# Designing a minibinder against a SleB domain protein

The target is a cell wall hydrolase SleB domain-containing protein.

Target sequence: MTEAILCLAIAIYNESKGEPTKGQYAVAEVIHNRSNHNDYPDSYCGVVKQRGQFSWYKGSQSLKPPKHENKAWDESLKVAKNFSTKKTNYTKGSLYFNHQRLGVRFGKTLKCKIGNHVFF

Starting minibinder: MTPLQRLGAMGLDEFVRVLRRLAEHPERLDPEIRRELEEQLRDHDRLAAARAARGGPSAAELAAFQNMLNVLARADPAVIEQGIREEAQ

Modelled complex:
Amino acid sequence: MTEAILCLAIAIYNESKGEPTKGQYAVAEVIHNRSNHNDYPDSYCGVVKQRGQFSWYKGSQSLKPPKHENKAWDESLKVAKNFSTKKTNYTKGSLYFNHQRLGVRFGKTLKCKIGNHVFF
Amino acid sequence: MTPLQRLGAMGLDEFVRVLRRLAEHPERLDPEIRRELEEQLRDHDRLAAARAARGGPSAAELAAFQNMLNVLARADPAVIEQGIREEAQ
């Protein structure tokens, strides 16, 4: 398992465990889209580690897989591996997402709703 | 609307002003939330020249403020309400 896939899987897990599979792919897409955007680092790990982006990231210890059997983790890892092989674009190039109760922010345009998230 | 929803509906400039108001009373905030708030404001200030040259916040800056809203979801709603009211006065 590559470091890039691990960083992606950890982010999917923390942001979308319990969401439908399509919503987990959508989180992967946002990280991928950011990694290709000039305002962000050019790797999944760089995006995930960037200060201020993900509050659950406290340092390298935040990138450790769960020690015990964890179906949500297994699903997140499967999504990360599959996305790395075959990219999806459900989010139409979205750079942001939010829980639907908080909605789209900063004058951006909604691109899709998946599970409990809006992507924009 | 809840205090968190009111924060989320704000434009960026007003949101930042409320964040600064909250930072003026760090004793009202959980230490971890306070640390994240102070770091976000420091980063926002550090990037002011680049933001001005570009004509607005970068995609990464907007995403960081979205993350800050999620951090504040863990704060006491009464503290958030107080910050909103104090900035409005």
């Amino acid at each position: 398992m590559t470091e890039a896939i691990l960083c992606l899987a950890i982010a999917i897990y923390n942001e979308s465990k319990g969401e439908p599979t399509k919503g987990q792919y959508a989180v992967a897409e946002v990280i991928h889209n950011r990694s290709n955007h000039n305002d962000y680092p050019d790797s999944y790990c760089g995006v995930v580690k960037q200060r201020g982006q993900f509050s659950w990231y406290k340092g390298s210890q935040s990138l450790k897989p769960p020690k015990h059997e964890n179906k949500a983790w297994d699903e997140s890892l499967k999504v990360a591996k599959n996305f790395s092989t075959k990219k999806t674009n459900y989010t139409k190039g979205s750079l942001y997402f939010n829980h639907q109760r908080l909605g789209v922010r900063f004058g951006k345009t909604l691109k899709c709703k998946i599970g409990n998230h809006v992507f924009f | 609307m809840t205090p968190l929803q009111r924060l989320g509906a704000m434009g960026l400039d007003e949101f930042v002003r409320v964040l600064r108001r909250l930072a003026e009373h760090p004793e009202r905030l959980d230490p971890e939330i306070r640390r994240e708030l102070e770091e976000q404001l420091r980063d926002h200030d550090r990037l002011a020249a680049a933001r001005a040259a570009r004509g607005g916040p970068s995609a990464a800056e907007l995403a960081a403020f979205q993350n800050m809203l999620n951090v504040l979801a863990r704060a006491d709603p009464a503290v958030i309400e107080q910050g909103i009211r104090e900035e409005a006065q």

All structures here are computed rather than measured, so every effect on binding is a prediction.

## Round 1: L62Q

With L62Q in the binder's fourth helix, the modelled interface improves. Leu62 lay against the target's Tyr96 and Phe106. Glutamine keeps Tyr96, gives up Phe106 and hydrogen bonds to the target's Lys108, suggesting that this spot can use a polar tip. Nearby, the binder's Gly8 trades a hydrogen bond to Arg105 for one to the Phe106 backbone, and its Phe15 meets that residue's ring. L62Q enters the running best.

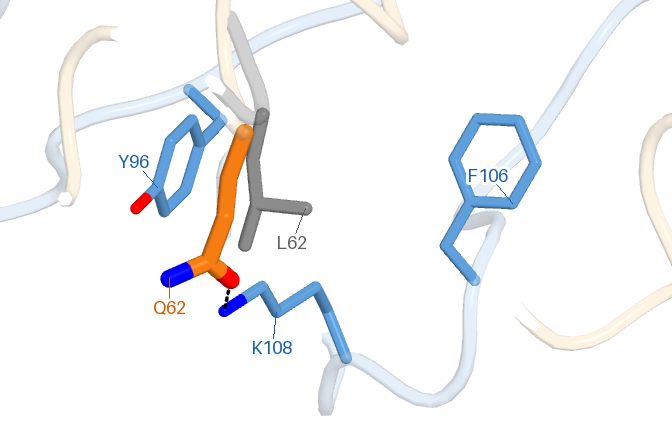
L62Q beside the target's Tyr96, Phe106 and Lys108, with the old side chain gray, the new one orange and target residues blue. The close-ups each come from a single predicted structure, whose polar contacts are dashed; the text follows the consensus of the predictions, so the two can differ.

## Round 2: N70Y

N70Y makes the modelled interface deteriorate sharply. The binder's Asn70 hydrogen bonded to the target's Asn98 and touched Leu102. With tyrosine, the binder cannot be placed reliably, perhaps because a bulky ring does not fit where the small amide did. Asn70 stays.

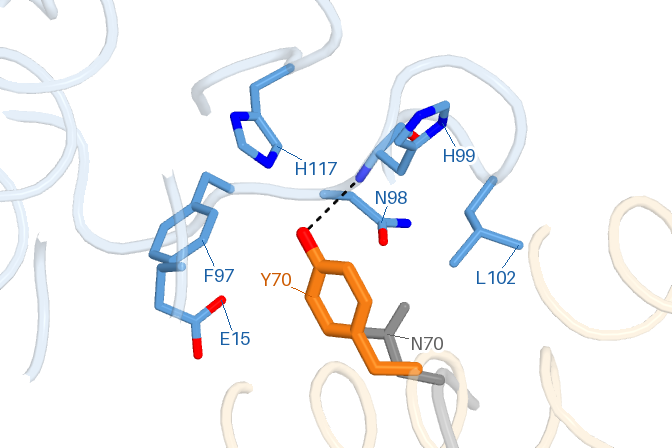
N70Y with target residues including Asn98, His99 and Leu102.

## Round 3: L12S

The modelled interface deteriorates badly with L12S. Leu12, in the binder's second helix, gave the target's Phe106 a hydrophobic partner. Serine is short and polar, a likely poor match for that ring, and no dependable binding arrangement emerges. The leucine is kept.

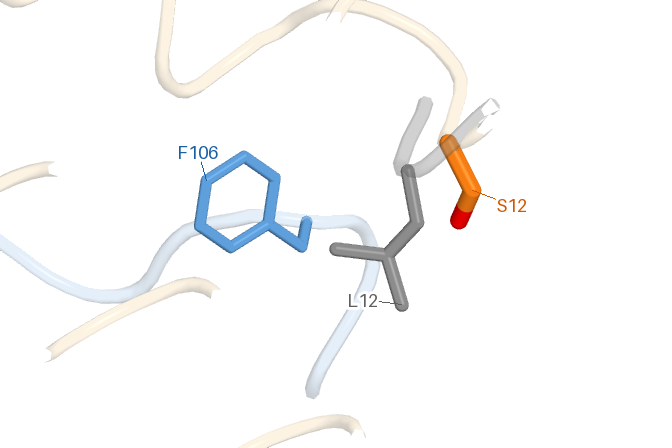
L12S near the target's Phe106, with the variant laid onto the earlier design's pose.

## Round 4: D43E and A59G

Under D43E and A59G together, the modelled interface deteriorates greatly. The binder's Asp43 formed a salt bridge with the target's Arg51, while its Ala59 touched the target's Asp39 and made backbone hydrogen bonds to Asp39 and Tyr40. The variant's position on the target is uncertain, and this round cannot separate the longer acid from the missing methyl group. Both are dropped.

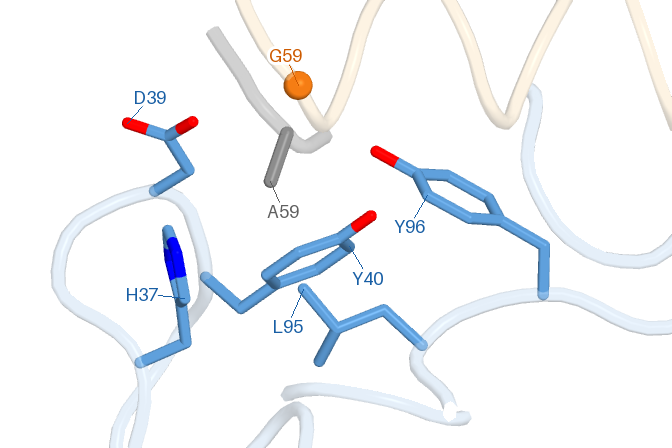
A59G among the target's His37, Asp39, Tyr40, Leu95 and Tyr96.

## Round 5: A63G

After A63G, the modelled interface improves. The binder's Ala63 rested against the target's Tyr96, whereas glycine only grazes Arg34, Tyr40, Gln53 and Tyr96. Glycine usually costs a helix some stability, but removing the methyl group may let this one sit more comfortably in a tight space. The running best now carries L62Q and A63G.

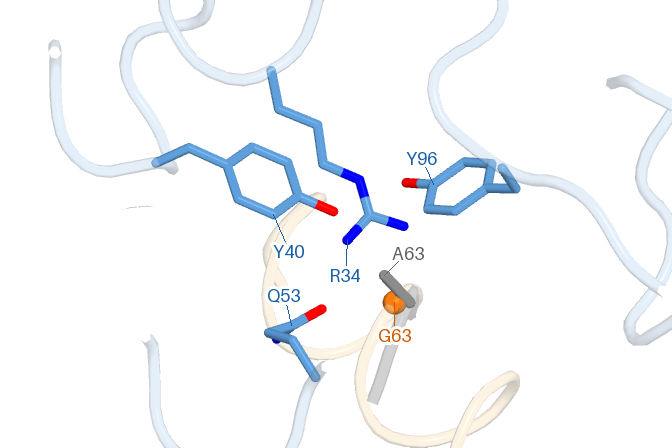
A63G with the target's Arg34, Tyr40, Gln53 and Tyr96.

## Round 6: A60Y

A60Y brings a large deterioration in the modelled interface. The binder's Ala60 nestled against the target's Asp39 and Tyr40. Tyrosine keeps the backbone hydrogen bond to Gln53 but leaves those partners, lying along Gln50 and Gln53 and bonding to the Arg51 backbone. The ring seems too large for alanine's niche, and it is not adopted.

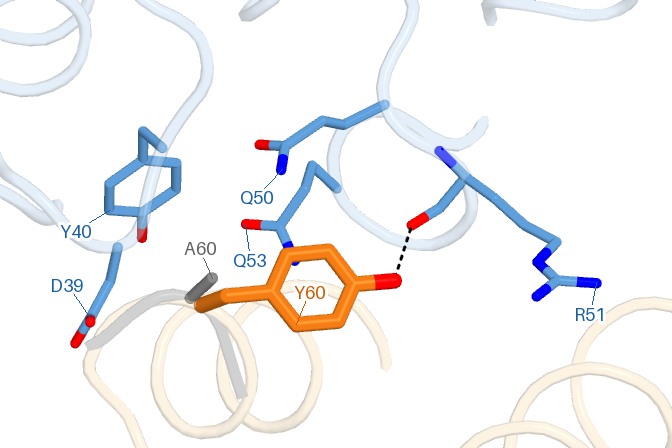
A60Y with the target's Asp39, Tyr40, Gln50, Arg51 and Gln53.

## Round 7: D43S and G63Q

When D43S is combined with G63Q, the modelled interface deteriorates steeply. Serine removes the charge that paired binder position 43 with the target's Arg51, and glutamine adds bulk where Gly63 skimmed the target. Either could explain why the complex has no trustworthy arrangement. The running best is unchanged.

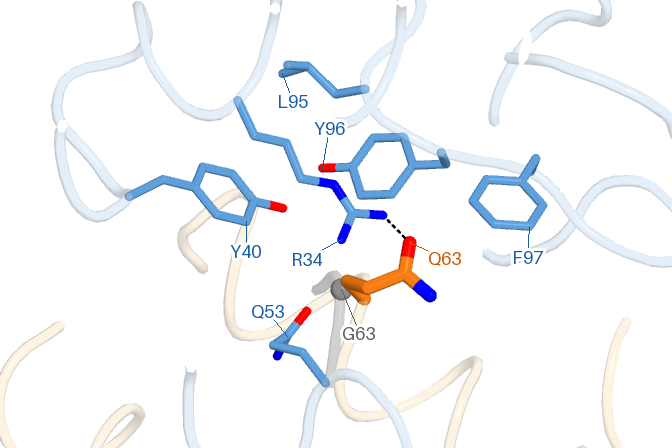
G63Q among target residues including Arg34, Tyr40, Gln53 and Tyr96.

## Round 8: E39N

With E39N, the modelled interface deteriorates. Glu39, in the binder's third helix, lay along the target's Arg51 and formed a salt bridge with it. The shorter, neutral asparagine holds no lasting contact with the target, and the binder's Gly8 and Gln66 also lose hydrogen bonds. Reach and negative charge both appear useful, so Glu39 remains.

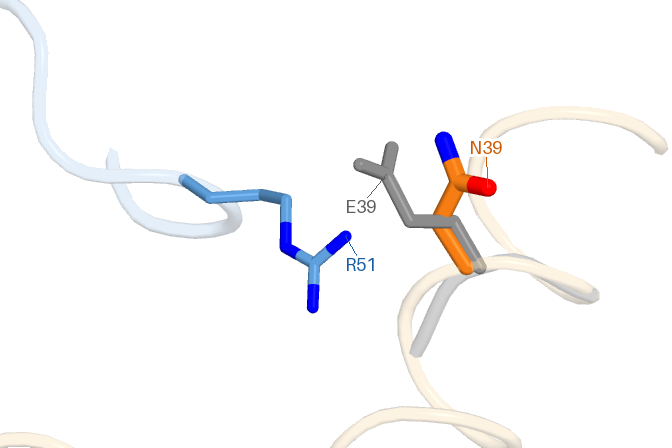
E39N beside the target's Arg51.

## Round 9: A60N

The modelled interface deteriorates with A60N, though less than with tyrosine. Asparagine keeps alanine's contacts with the target's Asp39 and Tyr40 and adds hydrogen bonds to Gln50, Gln53 and the Asp39 backbone. Farther along the helix, the binder's Asn70 loses the target's Leu102. The contacts do not readily explain the result, but both replacements fit a preference for a small side chain. Ala60 is retained.

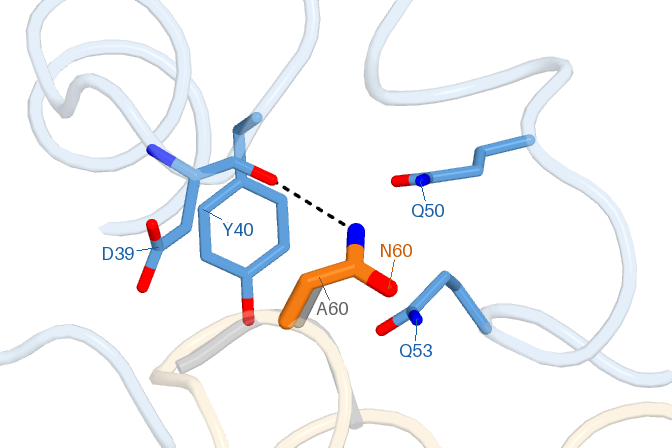
A60N with the target's Asp39, Tyr40, Gln50 and Gln53.

## Round 10: G8A

G8A, in the binder's first helix, causes the modelled interface to deteriorate markedly. Gly8 made a backbone-to-backbone hydrogen bond with the target's Phe106; alanine bonds to Arg105 instead. The binder's Phe15 and Gln66 also lose touch with Phe106. The added methyl group may crowd this target loop, and glycine stays.

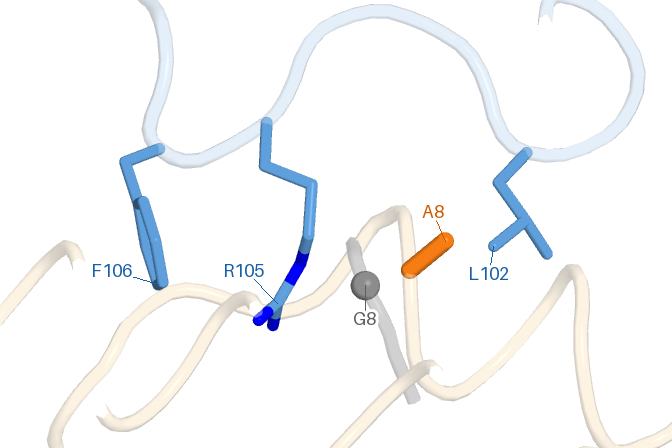
G8A near the target's Leu102, Arg105 and Phe106.

## Round 11: F15K

With F15K, the modelled interface deteriorates severely. Phe15, in the binder's second helix, met the target's Phe106 ring to ring. Lysine puts a charge into that hydrophobic patch and may also unsettle the binder's own core. No convincing complex forms in the prediction, and the substitution is discarded.

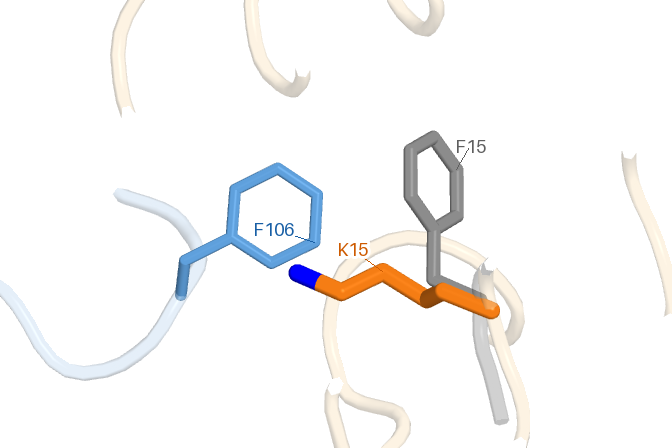
F15K near the target's Phe106, with the variant laid onto the earlier design's pose.

## Round 12: G63Y

A large deterioration of the modelled interface follows G63Y. Where the binder's Gly63 just brushed the target's Arg34, Tyr40, Gln53 and Tyr96, tyrosine leaves the binder without a reliable placement. Glycine outperforming alanine, and the earlier result involving glutamine, also fit a site with very little room. Gly63 is kept.

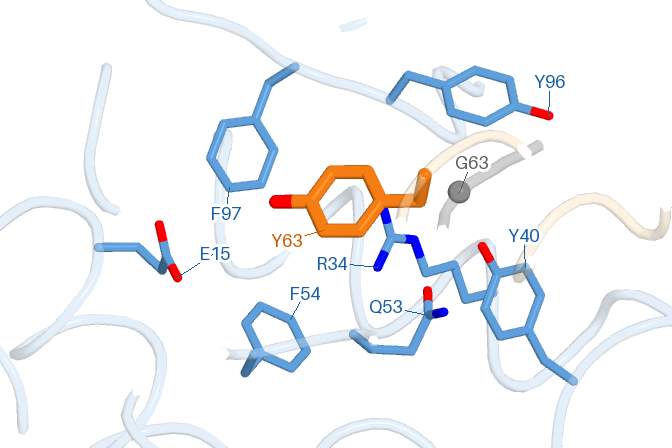
G63Y among target residues including Arg34, Tyr40, Gln53, Phe54 and Tyr96.

## Round 13: Q66W

On making Q66W, the modelled interface deteriorates heavily. The binder's Gln66 lay among the target's Tyr96, Phe106 and Phe120 while hydrogen bonding to Asn98 and the Arg105 backbone. Tryptophan keeps the aromatic neighbours and spreads to Val104, but those hydrogen bonds vanish, as does the one from the binder's Gly8 to Phe106. Broader contact apparently cannot replace a well-placed amide, so glutamine remains.

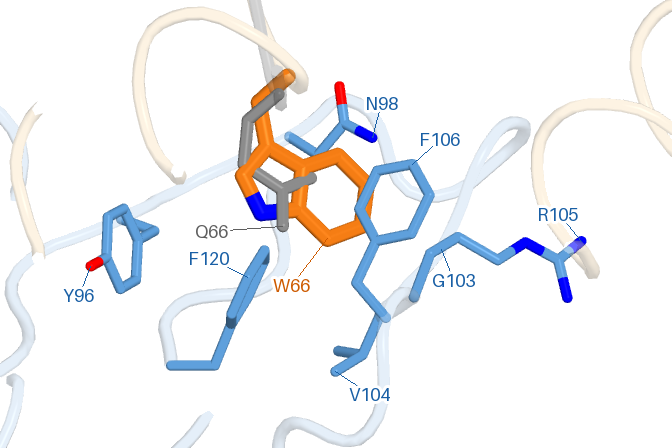
Q66W with target residues including Tyr96, Asn98, Arg105, Phe106 and Phe120.

## Round 14: E36D and F65G

Pairing E36D with F65G makes the modelled interface deteriorate considerably. The binder's Glu36 touched the target's Ser55 and formed a salt bridge with Lys58, which the shorter aspartate hardly reaches here. The binder's Glu32 loses its bridge to that lysine too. Meanwhile, glycine at binder position 65 gives up nearly all of phenylalanine's contact with the target's Phe106. Either substitution could be responsible, and neither is kept.

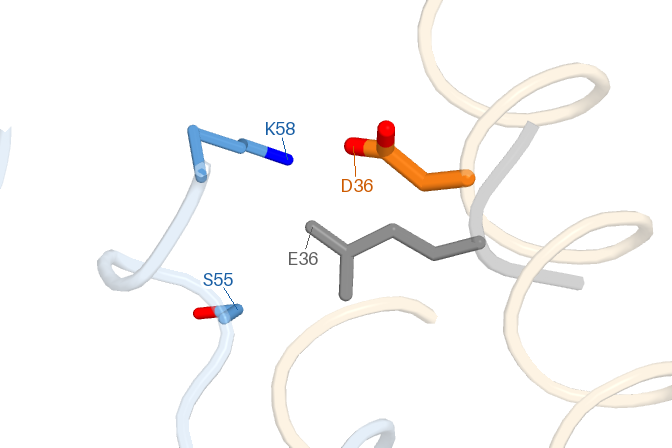
E36D beside the target's Ser55 and Lys58.

## Round 15: A59G

With A59G alone, the modelled interface deteriorates sharply. Backbone hydrogen bonds to the target's Asp39, Tyr40 and Tyr96 survive, but both this residue and the binder's Ser58 stop nestling against Asp39. Alanine's methyl group probably helps seat and steady the start of the fourth helix. This substitution could have been enough to cause the round 4 result, leaving the effect of D43E unknown. Ala59 stays.

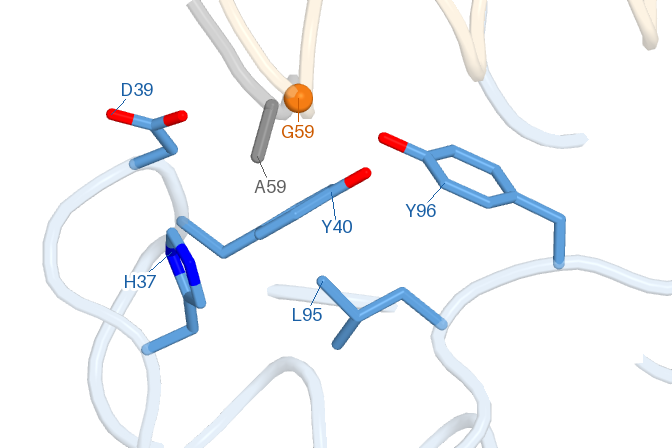
A59G with the target's His37, Asp39, Tyr40, Leu95 and Tyr96.

## Round 16: G8A and N67K

The modelled interface deteriorates greatly under G8A and N67K. The binder's Gly8 bonded to the target's Phe106 backbone, and its Asn67 fitted against Gly52 and Gln53, hydrogen bonding to the backbones of Gly52 and Ser55. A long lysine is unlikely to copy that geometry, and the binder's placement becomes uncertain. Since G8A was already costly alone, lysine's share is unclear. Both are set aside.

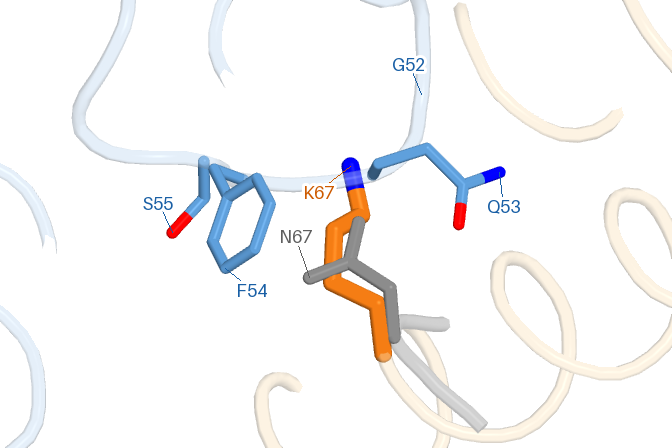
N67K beside the target's Gly52, Gln53, Phe54 and Ser55.

## Round 17: S58R

S58R leads the modelled interface to deteriorate badly. Ser58, in the loop before the binder's fourth helix, touched the target's Asp39. Arginine could in principle pair with that acid, yet the prediction finds no dependable complex. Serine may be needed for its small size or to cap the helix, and it is retained.

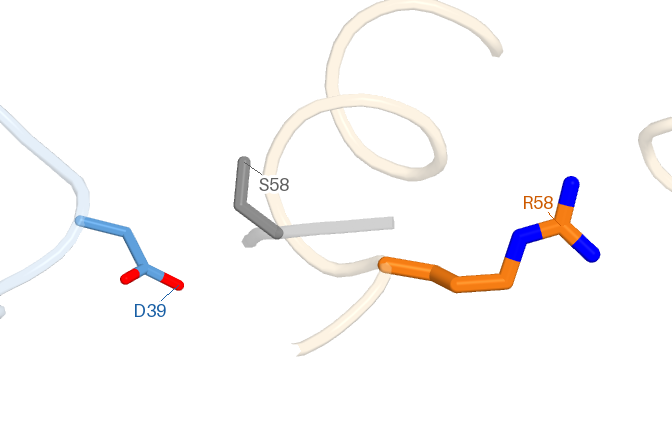
S58R near the target's Asp39, with the variant laid onto the earlier design's pose.

## Round 18: E36D and Q62L

With E36D and Q62L, the modelled interface improves greatly. The binder's Asp36 gives up glutamate's contact with the target's Ser55 but this time holds the salt bridge to Lys58. The restored Leu62 trades the Lys108 hydrogen bond for contact with Phe106, while keeping Tyr96.

Elsewhere, the binder's Gln5 gains a hydrogen bond to the target's Arg101 backbone, and its Phe65 backbone bonds to Arg105. The Phe106 contacts that Gly8 and Phe15 gained in round 1 are lost, so they seem dispensable. Neither substitution can be credited alone, and leucine now returns in a design that also has Gly63 and Asp36. Both are carried forward.

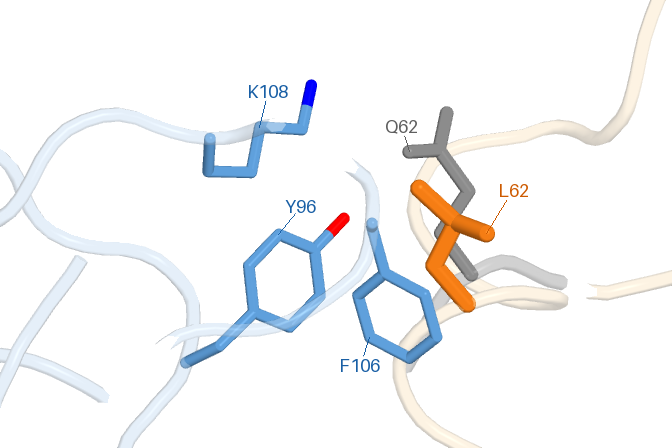
Q62L with the target's Tyr96, Phe106 and Lys108.

## The final design

The round 18 design is the best overall. It differs from the start only by E36D and A63G, yet its modelled interface is much improved and is predicted with confidence.

Final sequence: MTPLQRLGAMGLDEFVRVLRRLAEHPERLDPEIRRDLEEQLRDHDRLAAARAARGGPSAAELGAFQNMLNVLARADPAVIEQGIREEAQ

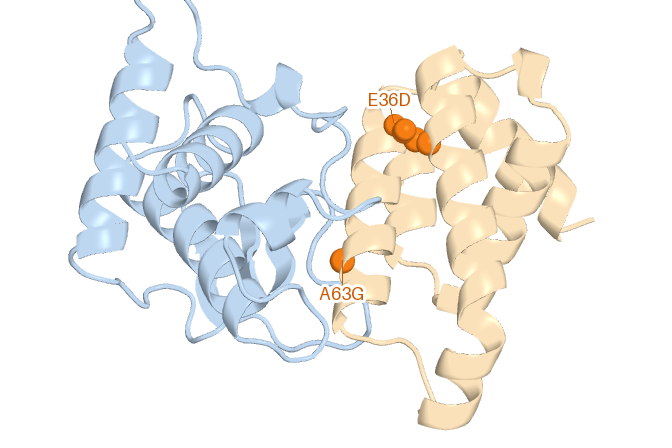
The whole final complex, with the target pale blue, the binder pale orange and side chains that differ from the start as orange spheres.

## What this target wants from a binder

The predictions favor a fourth helix that begins with small residues. The binder's Ser58, Ala59 and Ala60 sit against the target loop carrying Asp39 and Tyr40, and glycine does best of the residues tried at position 63. Further along, they favor amides: Gln66 and Asn70 near the target's Asn98, and Asn67 against the backbone of Gly52 and Ser55.

Around the target's Phe106 and Leu102, the predictions favor hydrophobic residues, with Leu4, Leu62, Phe65 and Leu69 making contact in the final binder. Leu12, Phe15 and the compact Gly8 are worth keeping too, and position 62 can take leucine or glutamine depending on context. On the third helix, the favored residues are acids: Glu39 and Asp43 facing the target's Arg51, and Asp36 facing Lys58.

The predictions argue against bulky rings at binder positions 60, 63, 66 and 70, arginine at 58, glycine at 59, alanine at 8, polar replacements at 12 and 15, and a short neutral residue at 39. Extra contacts alone do not ensure better predicted binding, as Asn60 and Trp66 show.